Substitutions in a minibinder against a DUF4303 domain-containing protein

The surface this minibinder covers is a spread of aspartate-rich loops, stretches of strand and parts of helices, dotted with aromatic side chains. It belongs to the target, a DUF4303 domain-containing protein from Betaproteobacteria. All structures and binding effects described here are predicted by computation, and none is measured.

Target sequence: MNHQFDELKIALLSATEAHYSRLHAQCNSQDLYGYSLYTDDSVTSIGPVANSNEKIPVRVDDPLHNYYRYGPQEWLIWDDFGLFGEVNRIIASIHDRGGLSFDAKRDGILEAAFEALVILEGRNVFGPRTDRRFVVLWLADSADPVMNRSARELNSDAVFLAYSSEYAE

Starting binder, 71 residues: MELYLELRRRRRLVEFLIQALEELLKMGGASPSAIQFIIDKIKEKYKEFEEVYEEYKKEVGREGGGHGFGR

Backbone model:
């Protein structure tokens, strides 16, 4: 099982970097501020979502600004999963295997995704860690602490404080 | 506004899961149990979406029908 989680992390590194690079090139980079690996509460699959500044539907002084800026479920760049096919084949294989509880499988997949993002961020794949860039691991319909941990570990202190004003308090 | 945002979030989650299922089926090799696992999650989230949609329709009807769609 540890081999499959390592295999998953390697697949995530490849898929995420390829997707972000394509997206960065397509968006002419300057407005692309947000990137996330996104999943459901059972972690059945992982896919990417992203956002750019012009897609935030409210002004910076609006009470909902941080809700939109830092909530991947509201973001507007949802590509197909083509680059994540191998990632999701491995995830399906992990869930199908006996010998581990559902929670152990779920936590292992999430940890692989978190570690992949940390590695890519450390390689500057997402650009310099500025107050204008946000990267996160996100689960729909979940309070899993990995979400807040990723927001803290992957971003500047100022960005984490802004995120946490809406999502971690 | 709250129900509209919730409706959008739930629709997107369902669409996300459907895309994931489609890609898994295109690759082949997934077991029937792996496929059923995603199908069951889609059914769960679609039911939740339907519940919010019914509440949204009530909210819209109570306001007299004069409202705009989102973006």
């Amino acid at each position: 099982m540890n081999h499959q989680f390592d295999e998953l992390k390697i697949a995530l590194l490849s898929a995420t970097e390829a997707h972000y690079s394509r997206l960065h090139a397509q968006c002419n980079s300057q407005d692309l501020y947000g990137y996330s690996l996104y999943t459901d509460d059972s972690v059945t699959s992982i896919g990417p979502v992203a956002n750019s500044n012009e897609k935030i539907p409210v002004r910076v002084d609006d009470p909902l600004h941080n809700y939109y800026r830092y909530g991947p479920q509201e973001w507007l760049i949802w590509d197909d999963f083509g680059l994540f096919g191998e990632v999701n084949r491995i995830i399906a294989s992990i869930h199908d295997r006996g010998g581990l509880s559902f929670d152990a499988k779920r936590d292992g997949i999430l940890e692989a995704a978190f570690e992949a993002l940390v590695i890519l961020e450390g390689r500057n794949v997402f650009g310099p860690r500025t107050d204008r860039r946000f990267v996160v691991l996100w689960l729909a319909d979940s309070a899993d602490p990995v979400m807040n941990r990723s927001a803290r570990e992957l971003n500047s202190d100022a960005v984490f404080l802004a995120y946490s004003s809406e999502y971690a308090e | 506004m709250e129900l509209y945002l919730e409706l959008r979030r739930r629709r997107r989650l369902v669409e996300f899961l459907i895309q994931a299922l489609e890609e898994l089926l295109k690759m082949g090799g997934a077991s029937p149990s792996a496929i059923q696992f995603i199908i069951d999650k889609i059914k769960e989230k679609y039911k939740e979406f339907e519940e919010v949609y019914e509440e949204y329709k009530k909210e819209v009807g109570r306001e007299g029908g004069g409202h705009g769609f989102g973006r």

The binder's first helix runs from target Tyr68 and Glu74, across an aromatic patch of Tyr38, Trp78 and Phe81, to Ala92. Its second helix returns past target Asp96, Thr44, Asp41 and Asp141. Each candidate carries substitutions in the binder and is compared with its parent, the best design so far.

1. R8K and K45S replace two salt-bridging residues: Arg8 in the first helix pairs with target Glu74, and Lys45 in the second with target Asp41 and Asp141. Computed binding is about the same, and the starting design stays. Neither new residue keeps a steady contact, which suggests that these bridges add little, as is common when water competes for the charges.

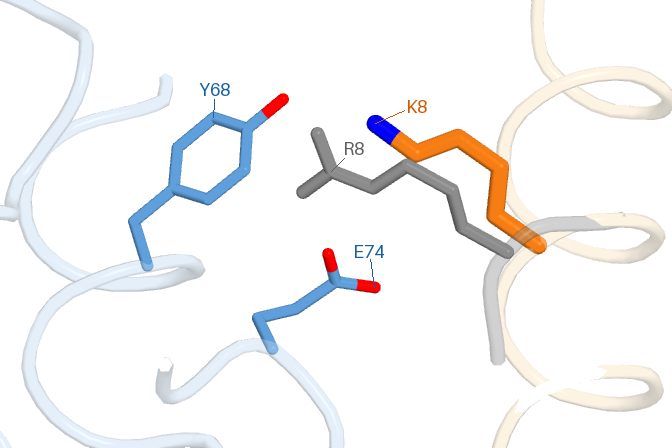
R8K is shown with target Tyr68 and Glu74, with the old side chain gray, the new one orange and target residues blue. Only one of the repeated predictions is pictured each time, with dashes for its possible hydrogen bonds; some don't hold up in repeat predictions, and the text doesn't count them.

2. F16I and K41N alter both helices. Phe16 lies against the aromatic patch and target Thr39, Ile46 and Gly47, while Lys41 pairs with target Asp41, hydrogen-bonds to Ser42 and touches Thr44. The calculation has no clear preference, and neither substitution is kept. Ile16 still reaches the aromatic patch and Asn41 still meets target Thr44, which may be enough to preserve the fit.

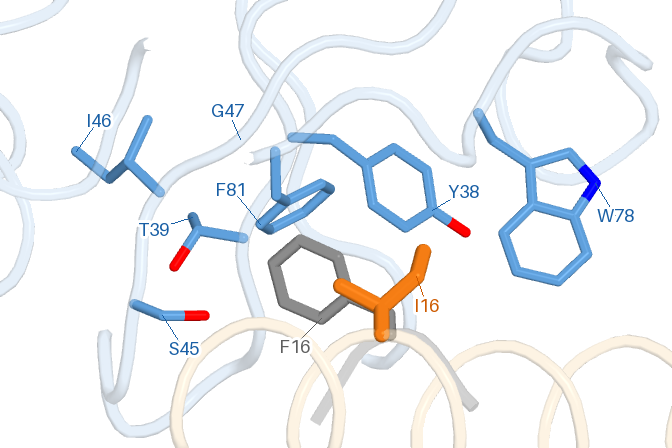
F16I is shown among target residues including Tyr38, Trp78 and Phe81.

3. I38P, E44Q and K45E all fall in the second helix, where Ile38 grazes target Thr44, Glu44 sits near the like charge of target Asp41, and Lys45 makes its salt bridges. Predicted binding holds level, so the starting design remains. Pro38 and Gln44 have no lasting contacts, and Glu45 lies near target Asp41 and Asp141. Removing one repulsion may offset adding another, or charge here may matter little.

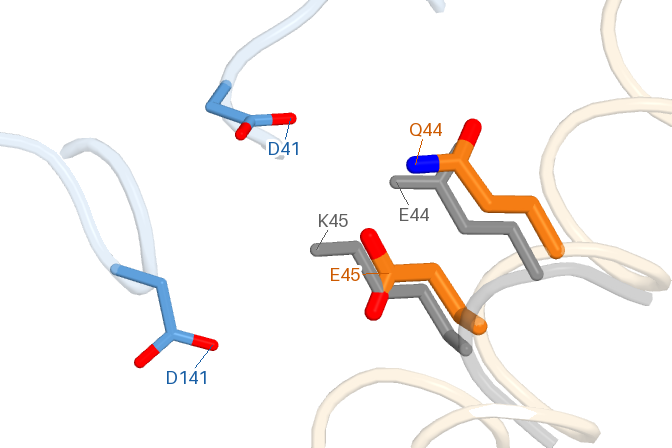
K45E and E44Q are shown with target Asp41 and Asp141.

4. L13I and F16W change the middle of the first helix, where Leu13 touches target Asp40 and Ala140 and Phe16 occupies the aromatic patch. There is no predicted gain or loss to speak of, and the pair is dropped. Ile13 adds target Tyr38, and Trp16 covers much the same ground as phenylalanine. The patch seems to accept a larger ring without rewarding it.

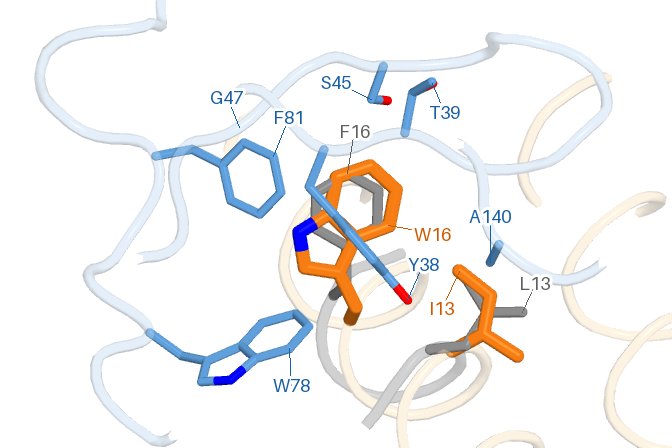
F16W and L13I are shown with target residues including Tyr38, Trp78, Phe81 and Ala140.

5. F37V, K41F and K45Q replace Phe37, which rests on target Thr44, His95 and Phe102, and the lysines facing target Asp41. The predicted loss is large, and none is kept. Val37 and Gln45 lose steady contact, while Phe41 only leans on target Asp40. Since other replacements of both lysines are tolerated, the likely causes are the missing ring at 37, the new ring beside an acidic loop, or both.

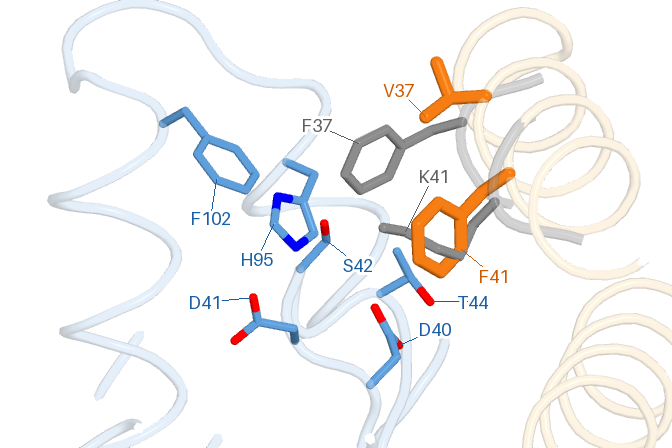
K41F and F37V are shown with target Asp40, Asp41, Ser42, Thr44, His95 and Phe102.

6. R10H and E23Q affect Arg10, which only brushes target Asp141, and Glu23, which lies on target Phe81. The calculation is indifferent, and the starting design stays. Both new residues repeat the old contacts, so neither original charge appears important.

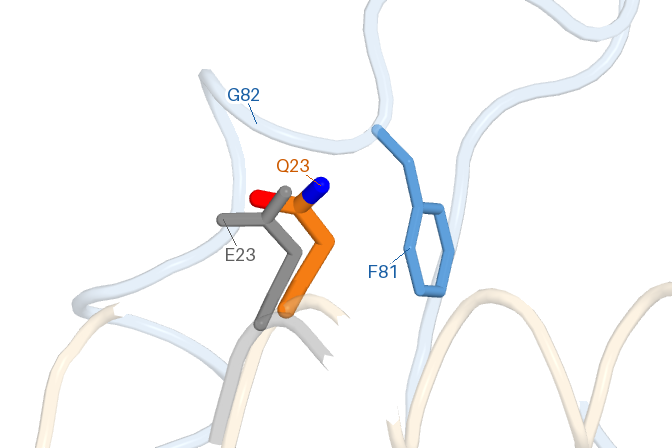
E23Q is shown with target Phe81 and Gly82.

7. R9E and K41F remove two positive charges. Arg9 hydrogen-bonds to target Tyr67, touches Gln73 and pairs with Glu74, and Lys41 engages target Asp41, Ser42 and Thr44. This candidate is strongly disfavored by the calculation and discarded. It cannot be placed reliably on the target, so its contacts are unknown. Repulsion between binder Glu9 and target Glu74 is plausible, as is a poor match between binder Phe41 and the polar loop.

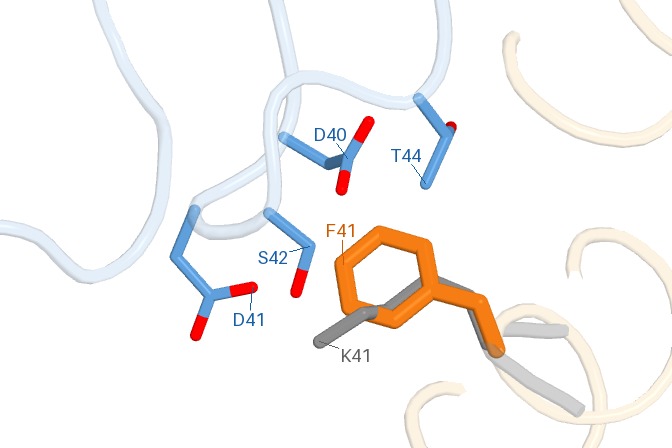
K41F, with the variant laid onto the earlier design's pose, is shown with target Asp40, Asp41, Ser42 and Thr44.

8. L5F and R9K sit early in the first helix, where Leu5 touches target Tyr68 and Arg9 meets target Tyr67, Gln73 and Glu74. Computed binding goes up, and both substitutions enter the best design so far. Phe5 lies against target Leu64 and Tyr67, Lys9 keeps only target Gln73, and binder Phe16 adds target Ser45. Better hydrophobic packing by the new ring could explain the gain, though neither change is tested alone.

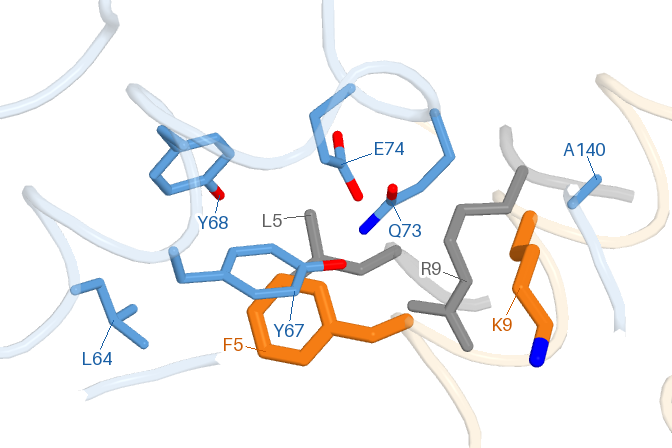
L5F and R9K are shown with target residues including Leu64, Tyr67, Tyr68, Gln73 and Glu74.

9. R8Q, R12F and L24I span the first helix. Arg8 pairs with target Glu74, Arg12 hydrogen-bonds to the backbone of target Trp75 and lies on Trp78, and Leu24 touches target Ala92. The result is a poorer predicted binder and is set aside. Gln8 scarcely reaches target Glu74, Ile24 shifts to target Asn88, and Phe12 contacts target Tyr38, Val49, Gln73 and Trp78. That packing may not repay the lost backbone bond, especially as binder Phe16 loses target Ser45 and Trp78.

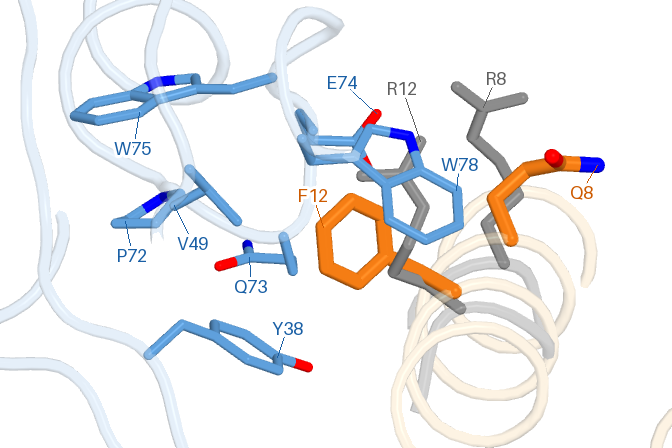
R12F and R8Q are shown with target residues including Tyr38, Glu74, Trp75 and Trp78.

10. R12V and F16L shrink Arg12, with its bond to the target backbone, and Phe16 in the aromatic patch. Computed binding goes down sharply, and neither is retained. Val12 touches only target Trp78, and Leu16 keeps just the aromatic patch. Isoleucine at 16 is tolerated with the same contacts in candidate 2, so the lost hydrogen bond at 12 is the likelier cause.

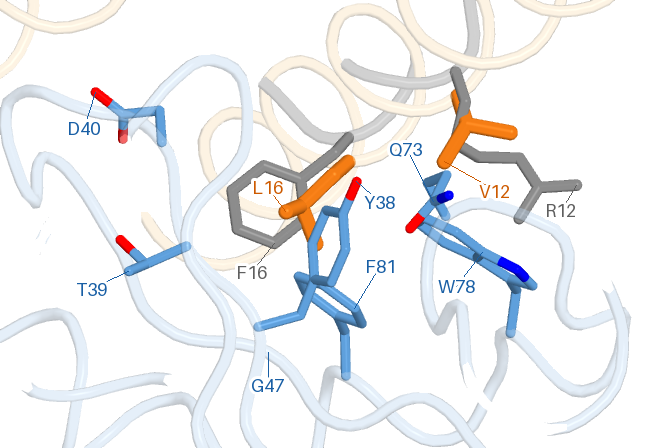
F16L and R12V are shown with target residues including Tyr38, Gln73, Trp78 and Phe81.

11. F5M and M27N lie at opposite ends of the first helix, with Phe5 on target Leu64 and Tyr67 and Met27 on target Gly85. Predicted binding is essentially unchanged, and candidate 8 stays. Met5 keeps the same partners, while Asn27 only skims target Gly85. Position 5 may need hydrophobic reach more than a ring.

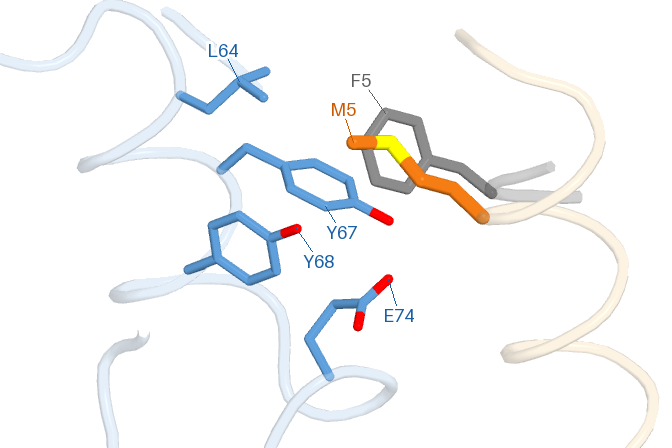
F5M is shown with target Leu64, Tyr67, Tyr68 and Glu74.

12. L13Y and S31V replace Leu13, now against target Asp40, Ala140 and Asp141, and Ser31, which hydrogen-bonds to target Asp96 from the loop between the helices. The pair is predicted to impair binding and is dropped. Tyr13 gains no partners, Val31 touches target Asp96 without bonding, and binder Lys41 loses target Asp41 and Thr44. The cost may come from a nonpolar group beside the carboxylate, or from extra bulk at 13 shifting the helices.

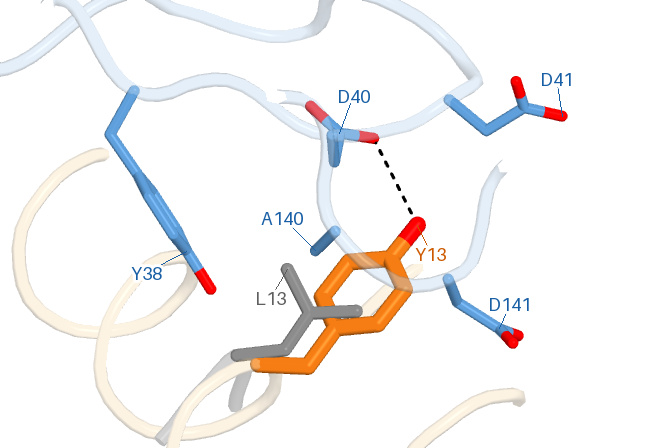
L13Y is shown with target Tyr38, Asp40, Asp41, Ala140 and Asp141.

13. R12A and A34K shorten Arg12, which meets target Trp75 and Trp78, and lengthen Ala34, which faces target Ala92 from the second helix. A large predicted loss follows, and neither is kept. Ala12 retains only target Trp78. Lys34 bonds to the backbone of target Thr44, but binder Ser31 and Ser33 lose their bonds to target Asp96, and binder Phe37 leaves target His95. Both the missing arginine and crowding by the lysine could contribute.

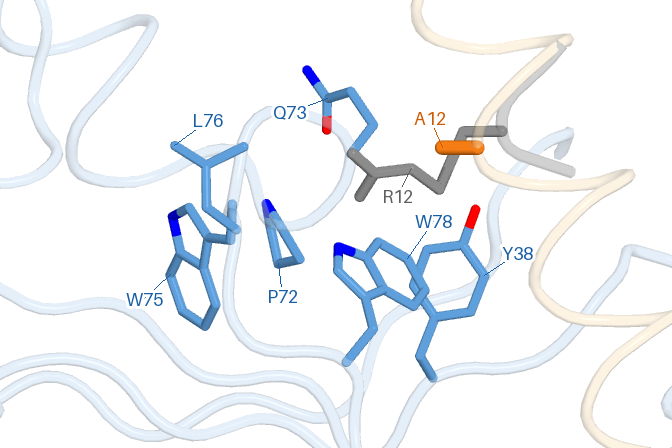
R12A is shown with target residues including Gln73, Trp75 and Trp78.

14. E23I, I38N and G66P change Glu23 on target Phe81 and Gly82, Ile38 in glancing contact with target Ser45, and Gly66 in the binder's tail, which has no steady partner. The calculation favors this candidate, and all three pass into the best design so far. Ile23 keeps the same neighbors, Asn38 meets target Thr44, and Pro66 remains unengaged. Binder Lys9 gains a backbone bond to target Ala140, and binder Leu17 and Leu24 add target Thr44 and Arg89, respectively. A hydrophobic residue probably suits target Phe81 better than an acid, but the credit cannot be divided.

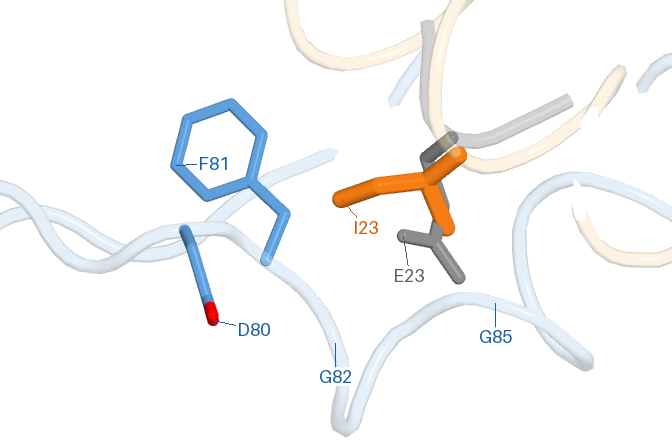
E23I is shown with target Asp80, Phe81, Gly82 and Gly85.

15. R8Y, L13E and L17R replace the arginine paired with target Glu74 and two leucines over target Asp40, with Leu13 also on target Ala140 and Asp141 and Leu17 on target Thr44. This is a much poorer predicted binder and is discarded. Tyr8 moves to target Leu76, Glu13 hydrogen-bonds to target Tyr38, and Arg17 bonds to target Asp40 and Ser45, while binder Phe5 loses its packing. The new polar bonds probably fail to repay the burial of charge, particularly an acid on an acidic surface.

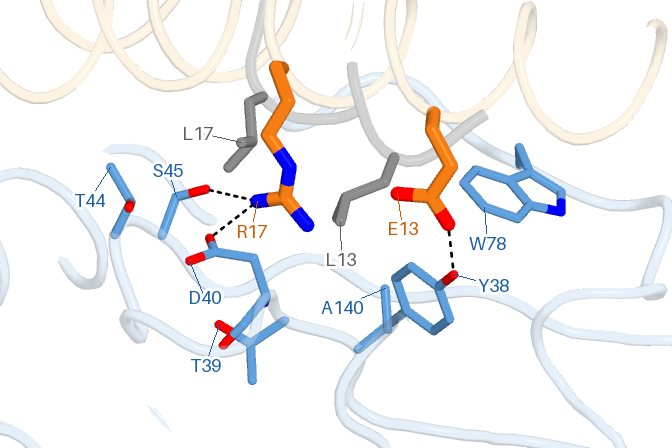
L13E and L17R are shown with target residues including Tyr38, Asp40, Thr44 and Ser45.

16. R8K, R12K and Q19H alter Arg8 at target Glu74, Arg12 at target Trp78 and the backbone of Gln73 and Trp75, and Gln19 at target Phe81. Computed binding hardly moves, so candidate 14 stays. Lys8 keeps the salt bridge, Lys12 bonds to the backbone of target Pro72, Gln73 and Trp75, and His19 bonds to that of target Asp79. Lysine, another long, positive hydrogen-bond donor, appears able to stand in at 12.

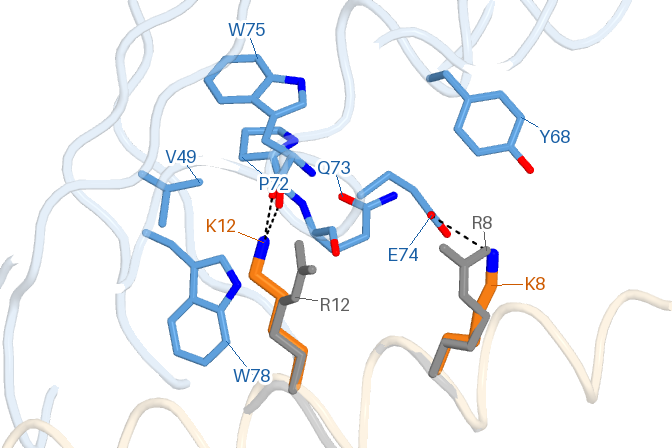
R12K and R8K are shown with target residues including Pro72, Gln73, Glu74, Trp75 and Trp78.

17. L3P, M27V and E48K replace Leu3, which has no steady partner, Met27 on target Gly85 and Glu86, and Glu48 near the like charge of target Asp141. The prediction is neutral, and none is adopted. Val27 keeps target Gly85, while Pro3 and Lys48 make no lasting contact. These peripheral positions seem to have little influence.

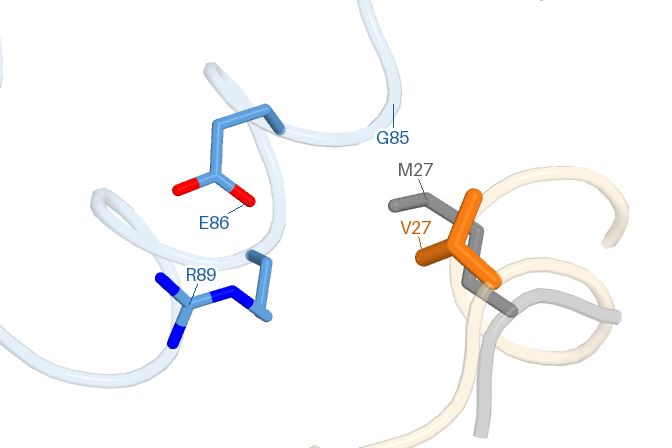
M27V is shown with target Gly85, Glu86 and Arg89.

The best design overall is candidate 14, which carries L5F, R9K, E23I, I38N and G66P. It is a far better predicted binder than the start, and its interface is modelled with confidence.

Final sequence: MELYFELRKRRRLVEFLIQALEILLKMGGASPSAIQFNIDKIKEKYKEFEEVYEEYKKEVGREGGPHGFGR

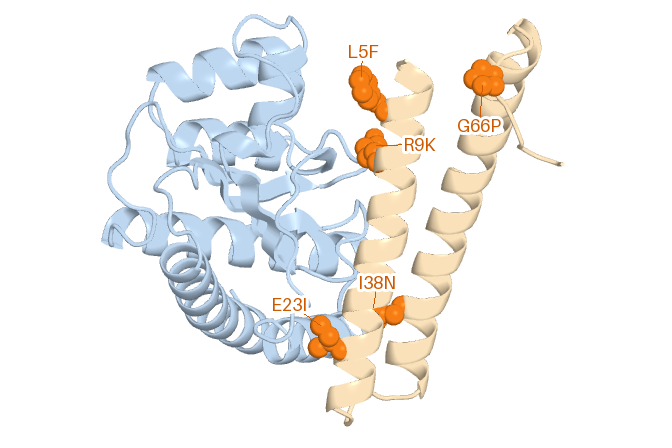
The whole final complex is shown with the target pale blue, the binder pale orange and the side chains that differ from the start as orange spheres.

For this target, the predictions favor a first helix that combines hydrophobic packing with hydrogen bonds to the target backbone. Because substitutions come in groups, each positional preference is an inference. The clearest is arginine or lysine at binder position 12, reaching the backbone around target Trp75. Position 5 suits phenylalanine or methionine against target Leu64 and Tyr67, with lysine at 9. The aromatic patch accepts phenylalanine, tryptophan or isoleucine at 16 and isoleucine at 23, supported by aliphatic residues at 13 and 17.

Beyond that helix, the predictions favor keeping serines at 31 and 33 for target Asp96, a small residue at 34, phenylalanine at 37 and a polar residue at 41. Salt bridges from positions 8 and 45 appear dispensable. The disfavored candidates suggest avoiding nonpolar residues at 12 or 31, acids at 9 or 13, arginine at 17, added bulk at 13 or 34, a small residue at 37 and phenylalanine at 41.